# Varying a minibinder against a TIGR04076 family protein

The target is a TIGR04076 family protein from Marseilla massiliensis.

Target sequence: MKKVKITVLKREFKADLAAEYGCDGLGPCGRLKDGQVFYAGIDCPPGLCNTAWKCMHQYIFALQNGVESFFFDNWCRQPRTAIACCNDGFRPVYFKLETTDEDIPNPEKK

Starting minibinder: SNMREIMRLLREVIERYKNIESEEEAKEFVRLFKEIMKKAKTPDELNFVKGVLGIYVNLNPQLKKYV

Computed backbone of the complex, before any changes:
């Protein structure tokens, strides 16, 4: 299996939805930074939100196992690439997922 | 963990059926995924296996017939 590079593309904040439905003081994600990079092996990388990991894990696993494209090859322009986001409706974080050429050392071990 | 065991089993099926060329292979691929779904102990594990199967169905629509 290959490692997958996870890049934080942007953090968004839906201010109109937050103003109408959000708690006071709700703001953009404070855990991640635009341009932040993680490398995924078997487990959620340190510092990546577990909720974001769960939303993306099937795409990451498929990329790690050599999948070239998604959604009937009518989605991302480049092969071995996915664009994903977490499921936070007020402050979604967008990620680029890219298969690397680096093998996961002993993928059955931690 | 049970998630790691599920991932190991899925990897084995994916490697064995890397090039699906017959109806029999397509049927067996989906059958093996369904067997792995039975090993899920949490909703997260079940949703993961279903999500991975959906990705492969989108790549090879003939699999849909056996889902």
């Amino acid at each position: 299996m290959k490692k997958v590079k996870i890049t934080v593309l942007k953090r968004e904040f839906k201010a109109d939805l937050a103003a109408e439905y959000g708690c006071d003081g709700l703001g953009p994600c404070g855990r991640l930074k635009d341009g932040q990079v993680f490398y995924a092996g078997i487990d959620c990388p340190p510092g990546l939100c577990n909720t974001a990991w769960k939303c993306m894990h099937q795409y990451i696993f498929a990329l790690q196992n050599g999948v070239e494209s998604f959604f009937f090859d009518n989605w991302c322009r480049q092969p071995r690439t996915a664009i994903a986001c977490c499921n936070d409706g007020f402050r979604p974080v967008y990620f680029k997922l890219e298969t690397t050429d680096e093998d996961i050392p002993n993928p059955e071990k931690k | 963990s049970n998630m790691r065991e599920i991932m190991r089993l899925l990897r084995e099926v994916i490697e064995r059926y890397k090039n699906i060329e017959s109806e029999e292979e397509a049927k067996e691929f989906v059958r093996l995924f369904k067997e792995i779904m039975k090993k899920a102990k949490t909703p997260d594990e079940l949703n993961f296996v279903k999500g991975v199967l959906g990705i492969y169905v989108n790549l090879n629509p003939q699999l849909k017939k056996y889902v």

All structures and binding effects described here were computed, not measured.

1. The first variant combined R4D/V52F/Y56R. Binder Arg4 had formed a salt bridge with target Asp43 and lain against Ile42 and Lys110, while Val52 touched the target's Gln58 and Phe61, and Tyr56 its Val67. The result was a large predicted loss, with no reliable binding pose. An aspartate would probably repel target Asp43, though either of the other substitutions could also have done the damage.

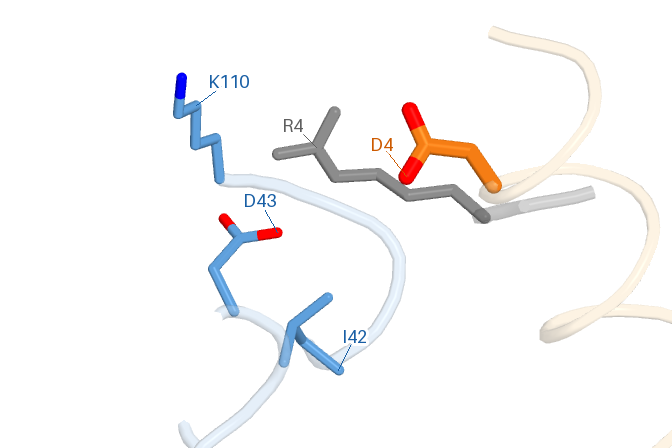
R4D overlaid on the earlier pose near target Ile42, Asp43 and Lys110, with the old side chain gray, the new one orange and target residues blue. These views use one predicted model apiece and draw its polar contacts as dashes; only those that persist from model to model count as bonds in the text.

2. F48W/Y56R, also made on the starting design, replaced the phenylalanine resting on target His57, Gln58 and Phe61 and the tyrosine beside target Val67. This was a far poorer predicted binder, and its placement was uncertain. Tryptophan may have been too bulky, or arginine a poor neighbor for a nonpolar valine.

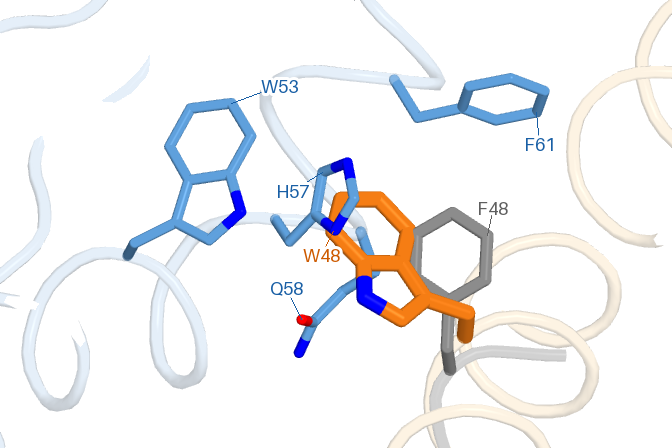
F48W overlaid on the earlier pose, with target Trp53, His57, Gln58 and Phe61.

3. M7W/V52F enlarged two binder residues that shared target Phe61: Met7, which also reached Ile42 and His57, and Val52, which also reached Gln58. Predicted binding fell sharply and no convincing complex emerged. Rigid aromatic rings may have crowded a spot where the first and third binder helices both met the target.

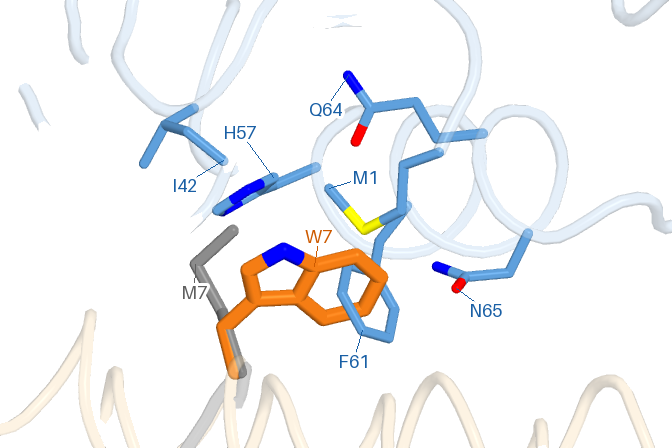
M7W overlaid on the earlier pose, with target Met1, Ile42, His57, Phe61, Gln64 and Asn65.

4. I55M/N58R changed the third helix, where Ile55 nestled among target Gln58, Tyr59, Ala62, Val67 and Phe70, and binder Asn58 touched target Phe72. The predicted loss was large, and the model could not place the binder with confidence. Flexible methionine may have filled the site less well than branched isoleucine, but the arginine's share of the loss is unknown.

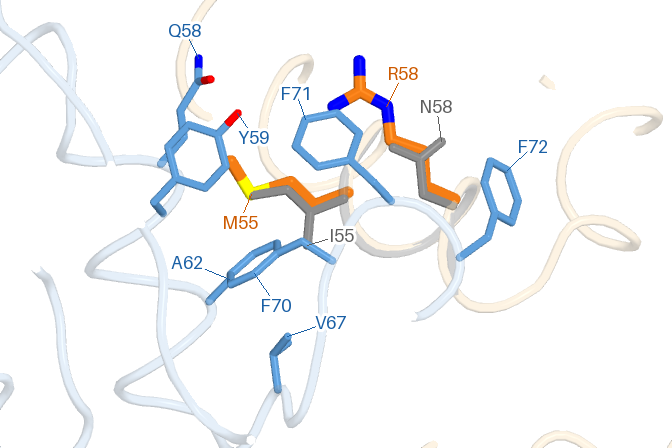
I55M and N58R with target Gln58, Tyr59, Ala62, Val67, Phe70, Phe71 and Phe72.

5. R4T/L59Q exchanged the arginine paired with target Asp43 and the leucine lying on target Val67. It made a much poorer predicted binder. Gln59 still met Val67, but Thr4 had no lasting contact, and binder Met7 slipped off target His57. The missing salt bridge was a likely cause, although the more polar side chain at 59 may have added to it.

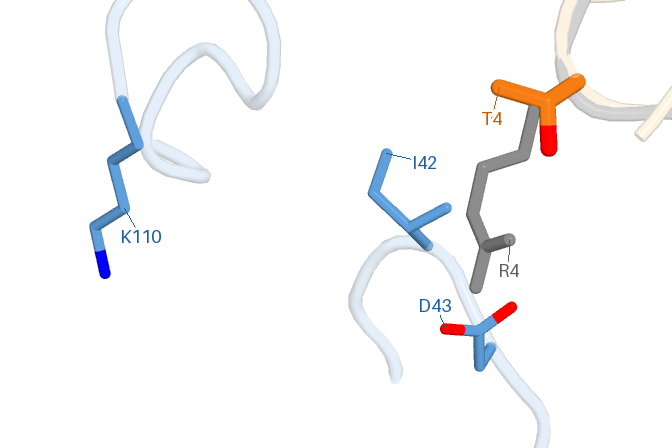
R4T with target Ile42, Asp43 and Lys110.

6. R11Y/L59Y put tyrosines in place of Arg11, which touched target Met1 and formed a salt bridge with Glu108, and Leu59, the neighbor of target Val67. Predicted binding was essentially unchanged, so the starting design stayed. Tyr11 kept Met1 without the salt bridge, and Tyr59 reached target Glu68 as well as Val67. Either that bridge mattered little or the added packing made up for it.

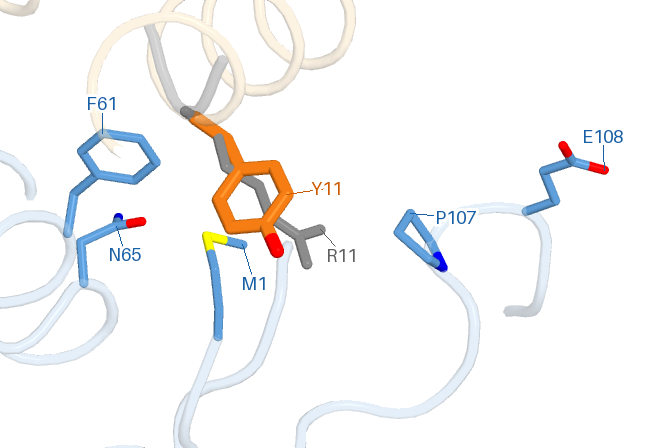
R11Y with target Met1, Phe61, Asn65, Pro107 and Glu108.

7. In M7R/D44N, the binder traded the methionine against target Ile42, His57 and Phe61, along with the aspartate that paired with target Lys54. A large predicted loss followed, with no dependable pose. Arginine would bring a long, charged side chain to a largely nonpolar patch, and neutral asparagine cannot form a salt bridge, so both were plausible causes.

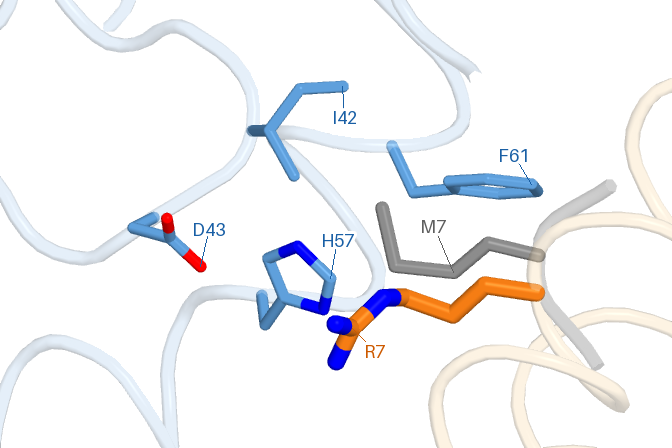
M7R with target Ile42, Asp43, His57 and Phe61.

8. R11L/Y56R/N58Y altered the residues facing target Met1 and Glu108 (Arg11), Val67 (Tyr56) and Phe72 (Asn58). The variant was a far poorer predicted binder that found no settled position. Every variant carrying Y56R had now fared this way, which cast suspicion on a charge beside Val67, though that substitution was never tested alone.

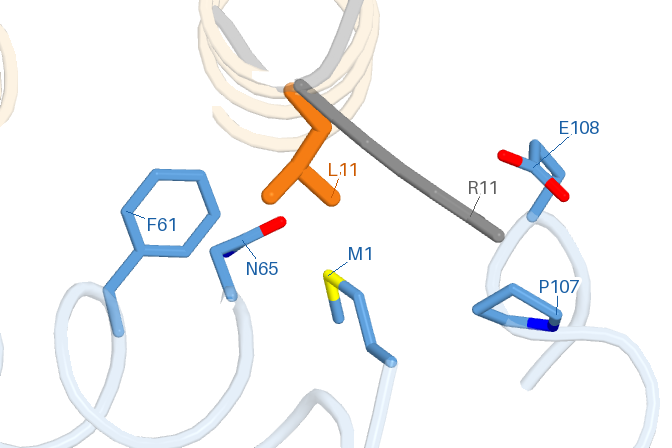
R11L overlaid on the earlier pose, with target Met1, Phe61, Asn65, Pro107 and Glu108.

9. N47D/G51K involved two third-helix positions: Asn47 had no regular contact with the target, and Gly51 only grazed its Gln58. The pair gave a predicted gain and became the best design so far. Lys51 now lay against Gln58, while Asp47 stayed clear of the target. Lysine may have filled a gap, and replacing glycine or pairing opposite charges a turn apart could have steadied the helix.

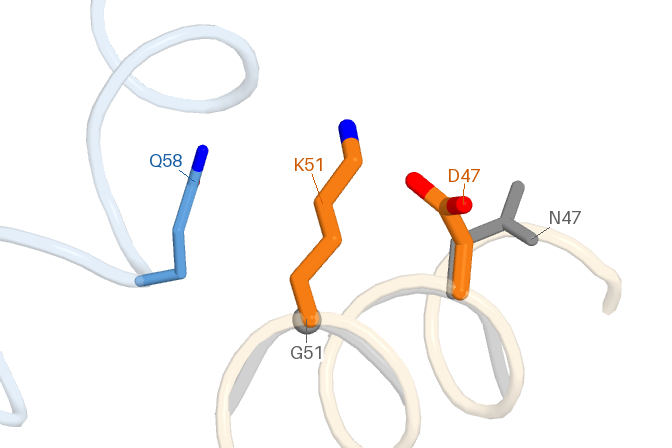
G51K and N47D with target Gln58.

10. On that new background, I14V/Y17F/V49I shortened the isoleucine touching target Phe61 and changed Tyr17 and Val49, both away from the interface. There was no real predicted change, and the substitutions were not kept. Val14 met target Asn65 instead of Phe61, while Phe17 and Ile49 made no persistent contact. One small contact seemed to have been swapped for another.

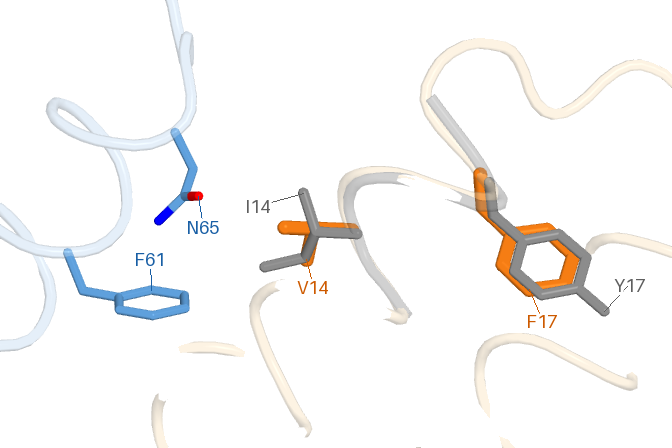
I14V and Y17F with target Phe61 and Asn65.

11. R8Q/L59S replaced Arg8, which lay against target Glu108, and Leu59, on target Val67. This was a poorer predicted binder than the best design so far. Gln8 lost touch with the target, Ser59 hydrogen-bonded to the backbone of target Ser69, and binder Asp44 no longer packed against Lys54. Binder Ile14 gained target Asn65, and Asn58 a backbone hydrogen bond with target Phe72, but these apparently did not repay the lost packing.

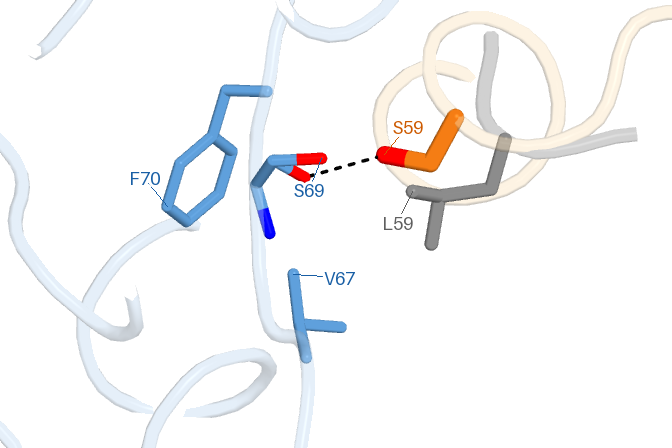
L59S with target Val67, Ser69 and Phe70.

12. I14V/E21K again trimmed the isoleucine on target Phe61, this time while reversing the charge of Glu21, a loop residue off the interface. It was a better predicted binder and became the best design so far, retaining N47D/G51K. Val14 touched target Asn65, and binder Asn58 moved from target Phe72 to Phe71, hydrogen-bonding to its backbone. Since I14V had brought no gain in variant 10, Lys21 may have helped indirectly, but it made no steady contact that would explain how.

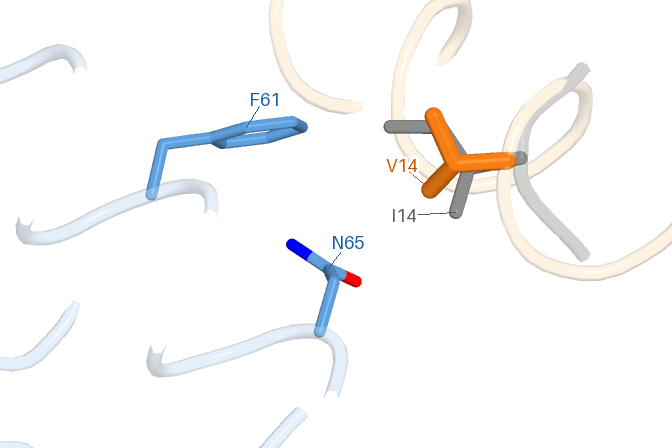
I14V with target Phe61 and Asn65.

13. F48N/I55L changed two central residues: Phe48, on target His57, Gln58 and Phe61, and Ile55, now among target Gln58, Tyr59, Ala62 and Phe70. The predicted loss was severe, leaving no trustworthy pose. Small, polar asparagine probably could not replace the aromatic surface, and leucine's different branching may also have fitted badly.

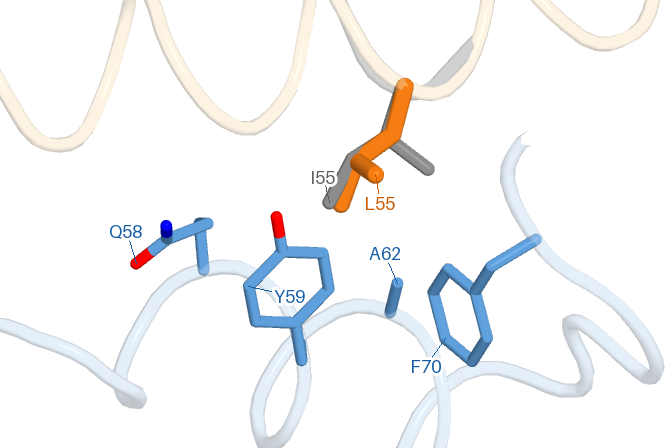
I55L overlaid on the earlier pose, with target Gln58, Tyr59, Ala62 and Phe70.

14. I55F/Y56F placed phenylalanines at that same isoleucine and at the tyrosine next to target Val67. The outcome was a much poorer predicted binder with an uncertain pose. Tyr56 lost only a hydroxyl, so the ring at 55 seemed the likelier problem. Together with the methionine and leucine variants, this suggested a site that needed a particular shape as well as a nonpolar side chain.

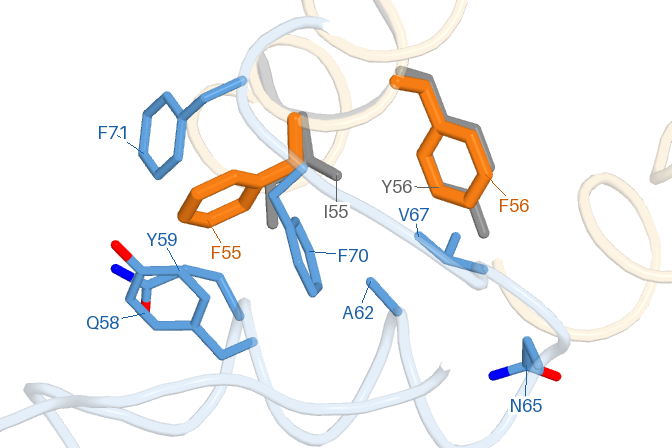
I55F and Y56F with target Gln58, Tyr59, Ala62, Asn65, Val67, Phe70 and Phe71.

15. L10W/F48S/N58F replaced Leu10 and Phe48, both in contact with target Phe61, and Asn58, which hydrogen-bonded to the backbone of target Phe71. Again there was a large predicted loss and no well-defined complex. Tryptophan could have crowded Phe61, serine could have left a cavity, and a phenylalanine side chain cannot make conventional hydrogen bonds; their effects could not be separated.

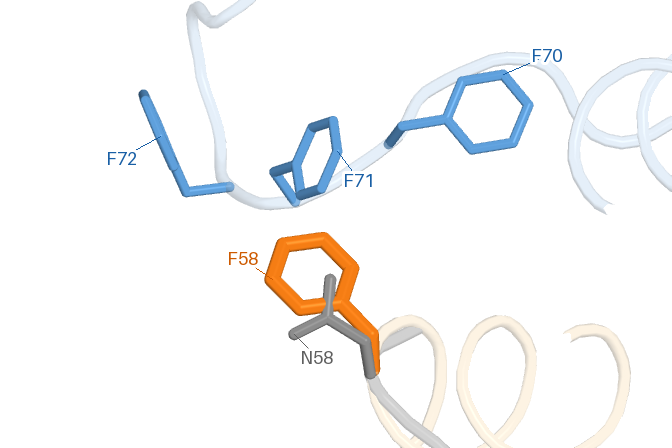
N58F overlaid on the earlier pose, with target Phe70, Phe71 and Phe72.

16. M7S/P43G/V49I shrank the methionine on target Ile42, His57 and Phe61 and changed binder Pro43 and Val49, neither of which held the target. This produced a predicted gain and replaced the best design so far. Ser7 only brushed Ile42 and Phe61, and Gly43 and Ile49 stayed off the interface, but binder Met3 now reached His57 and Val14 reached Phe61. A smaller residue at 7 may have let the first helix settle differently, consistent with the losses that accompanied tryptophan and arginine there, though the other two substitutions may have contributed.

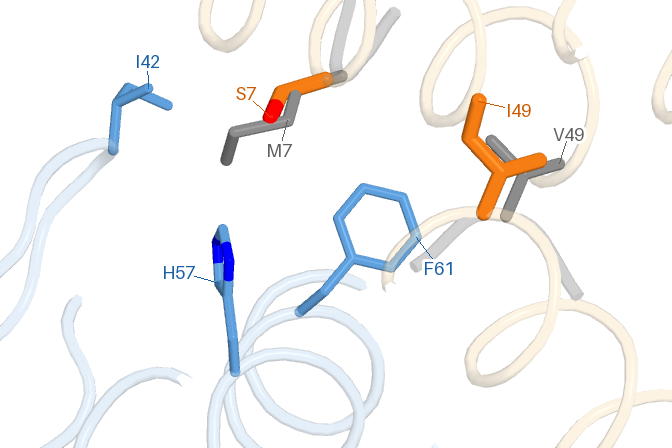
M7S and V49I with target Ile42, His57 and Phe61.

Variant 16 was the best design overall, carrying M7S/I14V/E21K/P43G/N47D/V49I/G51K. It was a far better predicted binder than the starting design, with a confidently modelled interface.

Final minibinder: SNMREISRLLREVVERYKNIKSEEEAKEFVRLFKEIMKKAKTGDELDFIKKVLGIYVNLNPQLKKYV

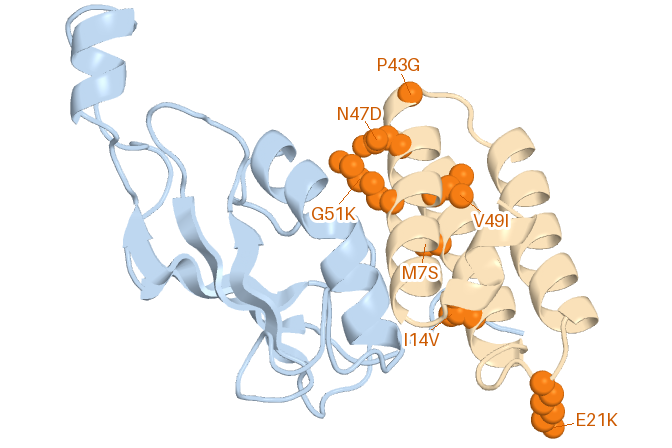
The final complex, with the target pale blue, the binder pale orange and side chains that differ from the start as orange spheres.

For this target, the predictions favored close, mostly nonpolar packing along its helix from His57 to Asn65. Binder Leu10, Val14, Phe48 and Val52 gathered around target Phe61, Met3 covered His57, and Ile55 fitted among Gln58, Tyr59, Ala62 and Phe70. The preferred side chains were phenylalanine at 48, isoleucine at 55 and modest aliphatics at 10 and 52, with a small residue at 7 and lysine at 51 appearing in the gains.

At the edges, the predictions favored binder Arg4 opposite target Asp43, Asp44 opposite Lys54, and Asn58 at the backbone of Phe71. Target Val67 suited Tyr56 and either leucine or tyrosine at 59, while the salt bridge to Glu108 appeared dispensable. The changes to avoid, judging by the predicted losses, were added bulk around target Phe61, any replacement of binder Phe48 or Ile55, removal of either favored salt bridge, and arginine, glutamine or serine beside Val67. Because substitutions always came in groups, these preferences remain inferences about individual positions.